Student: The target is a SnoaL-like protein from Rhodococcus: MTDTTNLEGTDVAAAIERYVRFWNSGDNELLIRDTWSDDVEYCAPVGVLGGPGALVDFRKQFGEHMRGYEFRLRGEPDVHHDRARVVWELITPDADPFATGTDILVMDDRGRVRGVTTFLDRAPDGVDPHAHH

The starting minibinder is: SLFKRYKDYSPEQKKELRAALKKVYDKLKEKQEKKGEEEGKSPEEVLEEVRNMLYGLSYFVPPAVHEALMEMLEEQ

In silico complex, binder last:
Amino acid sequence: MTDTTNLEGTDVAAAIERYVRFWNSGDNELLIRDTWSDDVEYCAPVGVLGGPGALVDFRKQFGEHMRGYEFRLRGEPDVHHDRARVVWELITPDADPFATGTDILVMDDRGRVRGVTTFLDRAPDGVDPHAHH
Amino acid sequence: SLFKRYKDYSPEQKKELRAALKKVYDKLKEKQEKKGEEEGKSPEEVLEEVRNMLYGLSYFVPPAVHEALMEMLEEQ
Repeated sequence: MTDTTNLEGTDVAAAIERYVRFWNSGDNELLIRDTWSDDVEYCAPVGVLGGPGALVDFRKQFGEHMRGYEFRLRGEPDVHHDRARVVWELITPDADPFATGTDILVMDDRGRVRGVTTFLDRAPDGVDPHAHH
Repeated sequence: SLFKRYKDYSPEQKKELRAALKKVYDKLKEKQEKKGEEEGKSPEEVLEEVRNMLYGLSYFVPPAVHEALMEMLEEQ
């Protein structure tokens, strides 16, 4: 009766939708609870953040510096079981896009994100300190 | 060394990294100054935009680069 493949895809699509909403609007307690597992690990080049509270704080700090930003998916996510590869754009009033990147998401059994590895693919011109070194 | 902190860089590595970040800052500042002039923004508004952009981007770079960038922005 149950098509496990369709249910898994629907659960992952919903998790990705909540993930995008979190970055764009994230102050809703139900959204935070439904987006992140309690033990989530968010791995970025700058460091590793653990738990939903750290991610809420990070979003607030990021939003203060990147005022008016929008986080937007580029194309369709690429999904393998409980994992997804998501290509994104960061849009600001001054640049469309300001930056692009790729996130690898891992979901738990309840369709919450328990792991993120985020990579910057393209930054604004002149923001690659490794270009010549 | 992917996880090496800025404080652990050699003096030569610190100088090289700071020079690279200064070039990034100067290019971004020049670009934003030109755009701000077209939009009627004050020099102070433009500099704040540049600082905010670099603060936001600092979360997308390794720890040593992040730390060097924060030090540089504090000096600017």

All structures and binding outcomes here are predicted rather than measured. What does G56->F do in the binder's second helix?

Tutor: It is expected to help, and this variant becomes the parent sequence. Glycine only grazes the target, whereas phenylalanine settles against target F62, M66, L90, F98, A99, L120 and P124. The binder shifts, and its Y59 loses a hydrogen bond to target Q61, but filling this hydrophobic pocket probably outweighs that.

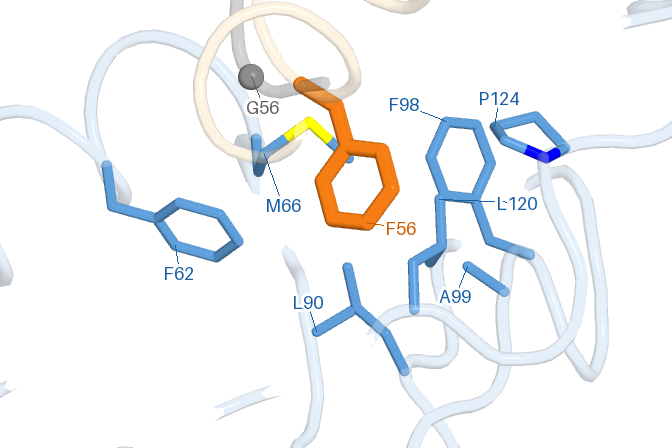
G56->F beside target F62, L90 and F98, with the old side chain gray, the new one orange and target residues blue. These views use one predicted model apiece and draw its polar contacts as dashes; only those that persist from model to model count as bonds in the text.

Student: What about F56->I+F60->M+H66->V?

Tutor: The modelled interaction gets much weaker. No reliable placement emerges, so the new contacts are unknown. The variant removes the pocket ring, the F60 ring against target P45, W88 and L120, and the third-helix histidine against target V46; their effects cannot be separated.

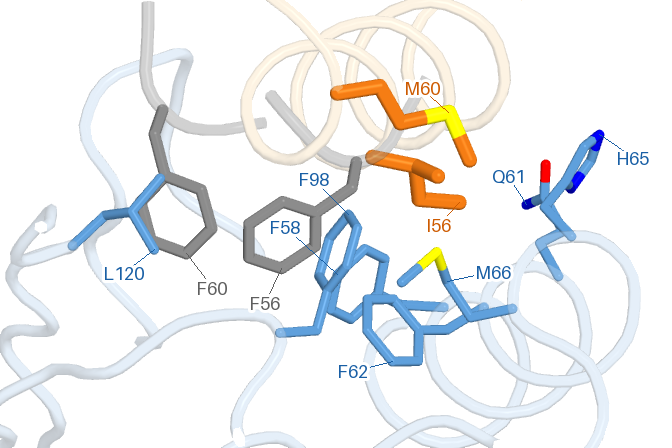
F56->I+F60->M with target F58, F62, F98 and L120.

Student: And Y55->V, in the second helix?

Tutor: Little changes in the prediction, so the parent sequence stays. Valine rests against target H65 as tyrosine does, suggesting that this contact needs no ring.

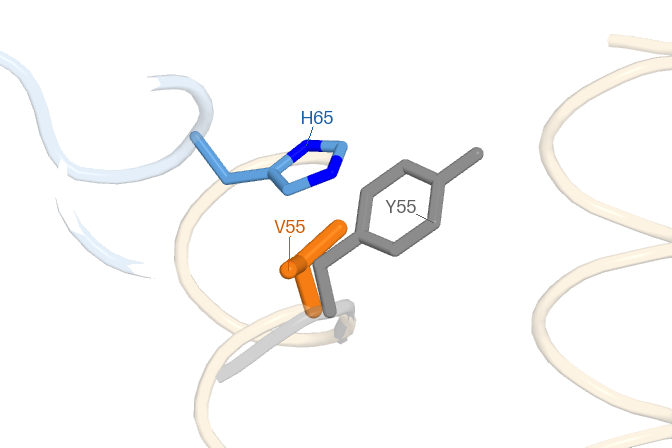
Y55->V beside target H65.

Student: How does F60->L fare?

Tutor: It is expected to hurt badly. Leucine keeps target L120 but loses P45 and W88, the binder shifts, and its Y59 no longer packs against target V46. Hydrophobicity alone seems insufficient here, probably because a broad, flat ring spans the site better.

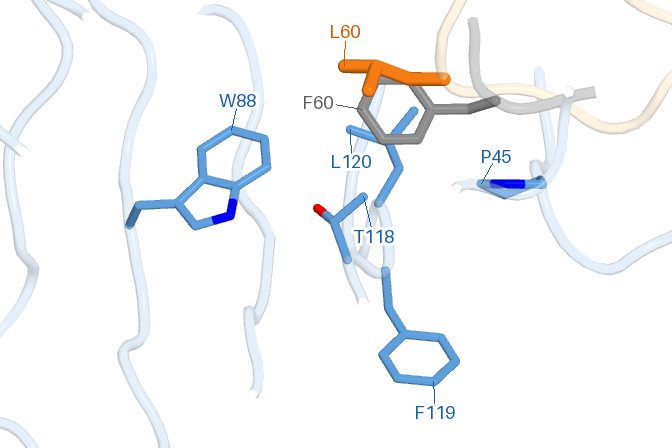
F60->L with target P45, W88 and L120.

Student: What happens with L28->M+F56->Y+Y59->F?

Tutor: The modelled interaction weakens. First-helix M28 keeps target V127 but loses G126, Y56 loses target L120 and P124, and F59 preserves the old contacts. A hydroxyl may suit the greasy pocket poorly, though that mutation is not isolated.

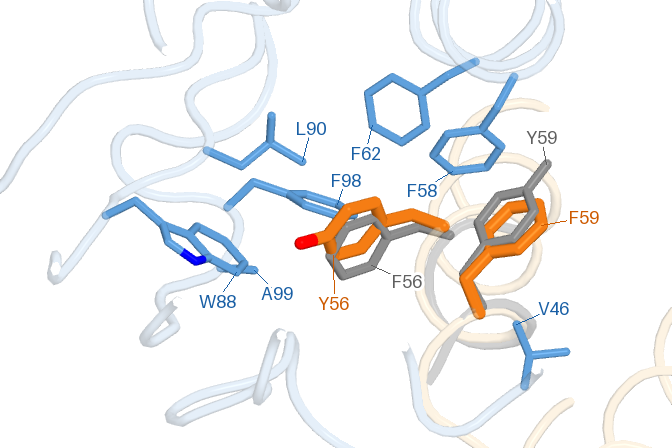
F56->Y+Y59->F with target V46, F58, F62 and F98.

Student: What does Y55->Q do?

Tutor: Predicted binding stays about level, and tyrosine is retained. Glutamine also lies against target H65, so a polar side chain appears acceptable here.

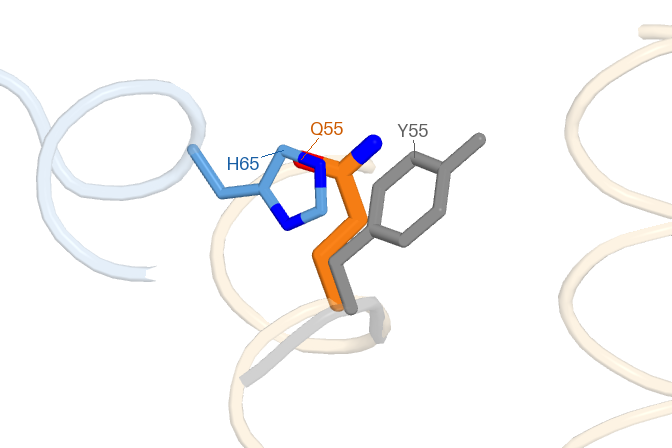
Y55->Q beside target H65.

Student: And L57->T, on the same helix?

Tutor: The modelled interaction gets much stronger, making this the parent sequence. Leucine touches target P124 and V127, while threonine touches V127 and P129. Binder F60 also gains target T118 and F119, and binder V65 reaches target H132. The smaller side chain may fit this target loop better, letting F60 seat more fully.

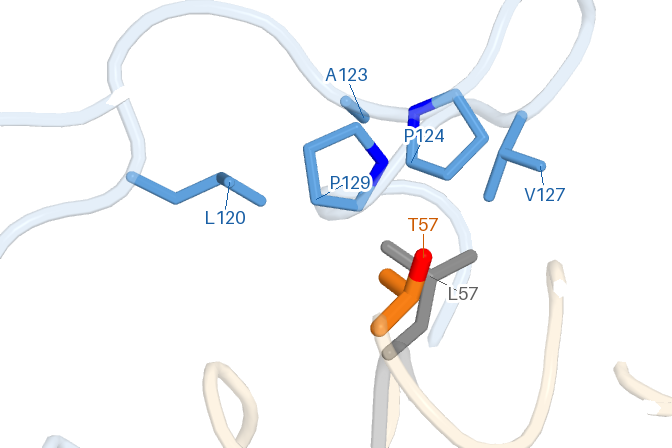
L57->T with target P124, V127 and P129.

Student: What about A19->N+F56->A+H66->G?

Tutor: This is expected to hurt greatly, and the binder has no dependable placement. First-helix A19 has no steady target contact to lose. Stripping away the F56 ring and the H66 side chain that meets target V46 is the likelier cause, though no single mutation can be blamed.

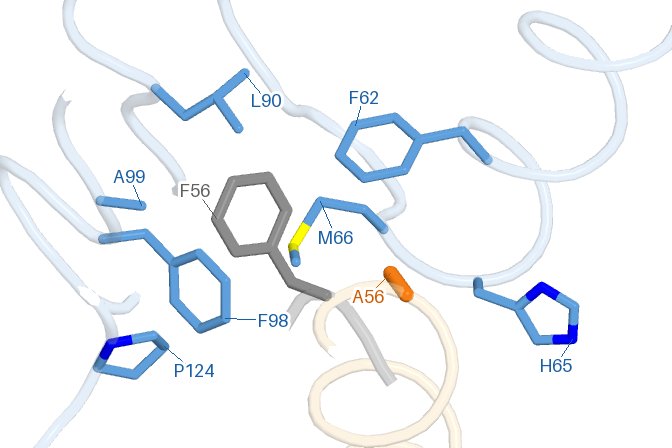
F56->A with target F62, M66, L90 and F98.

Student: How does K41->R+E49->D+L54->V turn out?

Tutor: The result is a weaker modelled interaction. R41, in a binder loop, turns a glancing contact with target D94 into a salt bridge. In the second helix, however, D49 still holds a negative charge near D94, and V54 loses leucine's contact with target V127. Lost packing may outweigh the new charge pair.

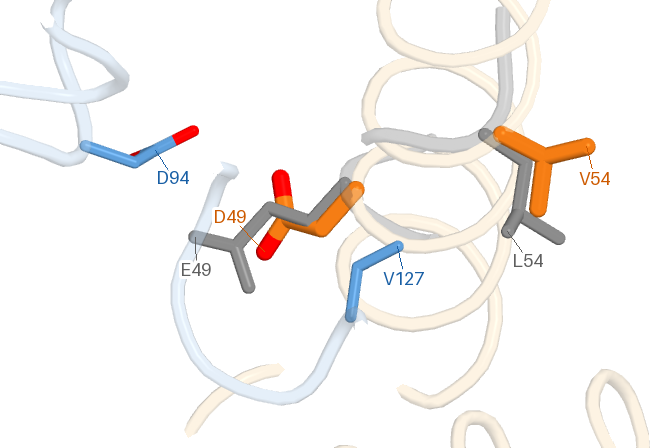
E49->D+L54->V with target D94 and V127.

Student: And E49->R+N52->R+Y59->L?

Tutor: Together they are expected to help, and all enter the parent sequence. R49 touches target D94 without glutamate's repulsion, while R52 keeps target M66 and adds a salt bridge to D94. L59 retains target F58 and the backbone hydrogen bond to V46, trading packing against V46 for F62. Binder K35 also pairs with target D125, although contacts with target H132 disappear. Better charge matching is plausible, but the credit belongs to the set.

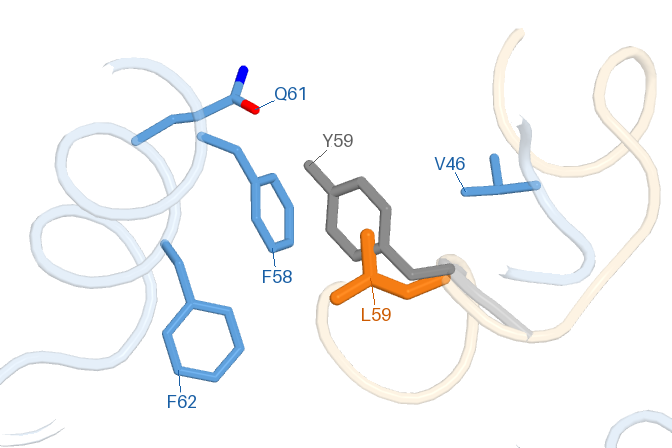
Y59->L with target V46, F58, Q61 and F62.

Student: What comes of R52->I+F56->R+F60->Y?

Tutor: A far weaker modelled interaction, with no trustworthy pose. Isoleucine cannot keep the salt bridge to target D94, and the other mutations bring a charge and a hydroxyl to positions that make hydrophobic contacts. Any of these could contribute.

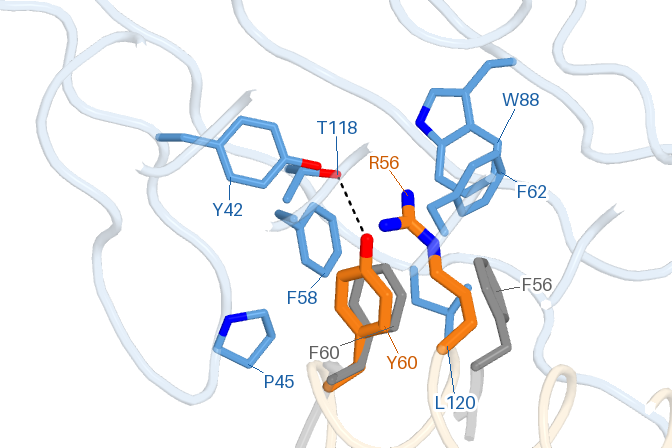
F56->R+F60->Y with target P45, F62, W88 and L120.

Student: What does L59->I do?

Tutor: It is expected to make little difference, so leucine stays. Isoleucine keeps target F58 and F62 and the backbone bond to V46, suggesting that either shape fits. Binder Y55 gains a hydrogen bond to target Q61 without evident benefit.

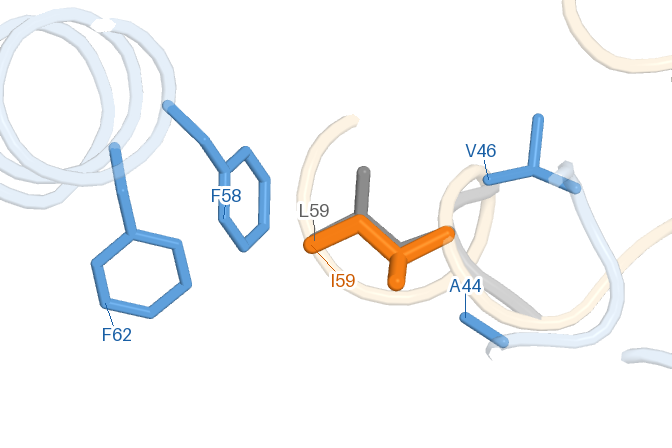
L59->I with target A44, V46, F58 and F62.

Student: How about Y55->Q+F56->H+P62->M?

Tutor: The modelled interaction weakens sharply, and the binder cannot be placed with confidence. Its loop residue P62 only brushes target P45, and Y55->Q alone is neutral in an earlier parent sequence. Suspicion falls on the smaller, more polar histidine in the pocket, although Y55 now also touches target F62 and M66 and may matter more.

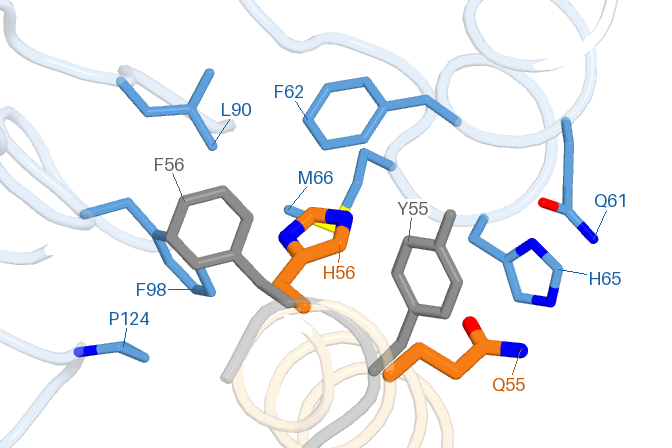
Y55->Q+F56->H laid onto the parent sequence's pose, with target F62, H65, M66 and F98.

Student: And L28->A+Y55->F+F56->R?

Tutor: This variant is expected to hurt severely. R56 keeps only target F98 from the pocket and meets R122 and A123 as the pose shifts. F55 adds target Q61, but binder A28 and T57 lose target V127, and binder K31 and K35 lose their salt bridges to target D125. The cost of burying a charge may drive this rearrangement.

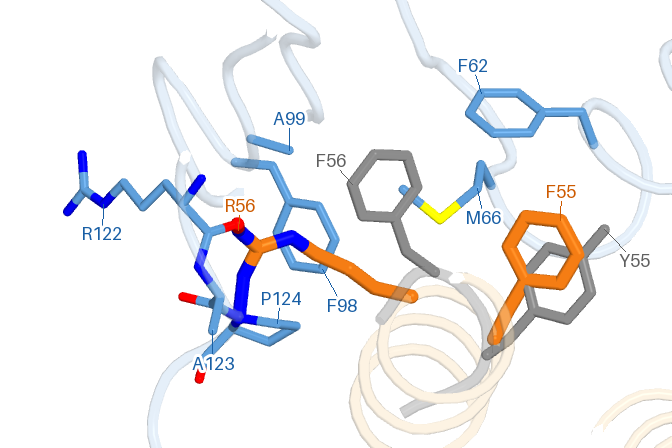
Y55->F+F56->R with target F62, F98, R122 and A123.

Student: What about R49->E alone?

Tutor: The modelled interaction is about as strong as before, and R49 stays. Glutamate still touches target D94 despite their like charges, while the salt bridges to target D125 and binder V61's contact with target P129 vanish. So neither R49 nor those bridges appears essential to the earlier gain.

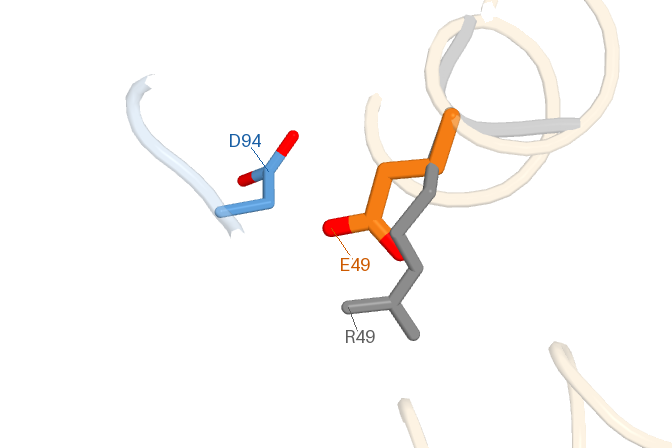
R49->E beside target D94.

Student: What does F56->Y+T57->K+P62->S do?

Tutor: It is expected to hurt a great deal. Y56 loses target W88, K57 loses target P129, and S62, like proline, only skims the surface. Binder F60 also loses target T118, and new contacts with target Q61 do not compensate. The hydroxyl and the long lysine may both disturb the fit.

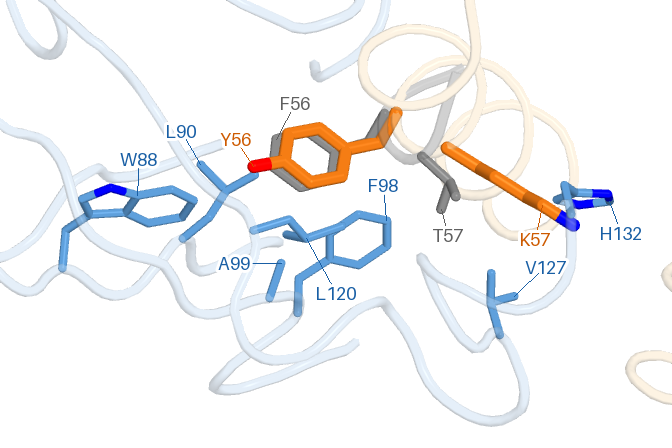
F56->Y+T57->K with target W88, F98, L120 and V127.

Student: Which design comes out best overall?

Tutor: The one carrying E49->R+N52->R+G56->F+L57->T+Y59->L, with a confidently predicted interface and a much stronger modelled interaction than the start: SLFKRYKDYSPEQKKELRAALKKVYDKLKEKQEKKGEEEGKSPEEVLERVRRMLYFTSLFVPPAVHEALMEMLEEQ

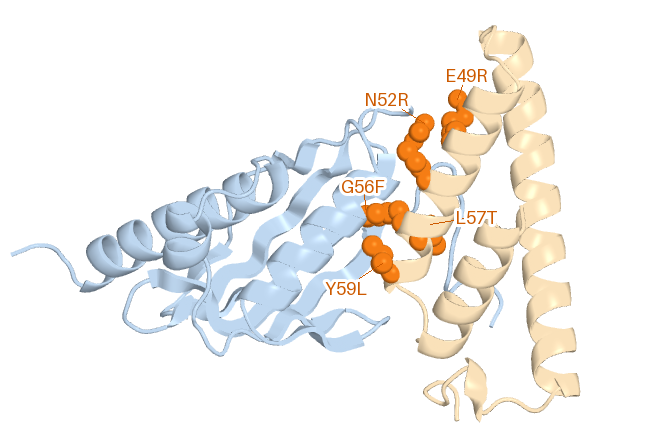
The final complex, with the target pale blue, the binder pale orange and side chains that differ from the start as orange spheres.

Student: What does this target want from a binder?

Tutor: The predictions favor phenylalanine at binder positions 56 and 60, the first filling the pocket around target F62, L90 and F98, the second spanning target P45, W88 and L120. At 57, facing the target loop around V127, they strongly prefer small threonine to leucine.

Binder positions 59 and 61 make backbone hydrogen bonds to target V46, and either leucine or isoleucine serves at 59. Arginine at 52 plausibly complements target D94, though its effect is never isolated, while 49 and 55 tolerate the single mutations tried.

The clearest thing to avoid is leucine at 60. Every variant replacing F56 also fares worse, always alongside other mutations, so the predictions favor keeping both rings intact and free of polar or charged groups.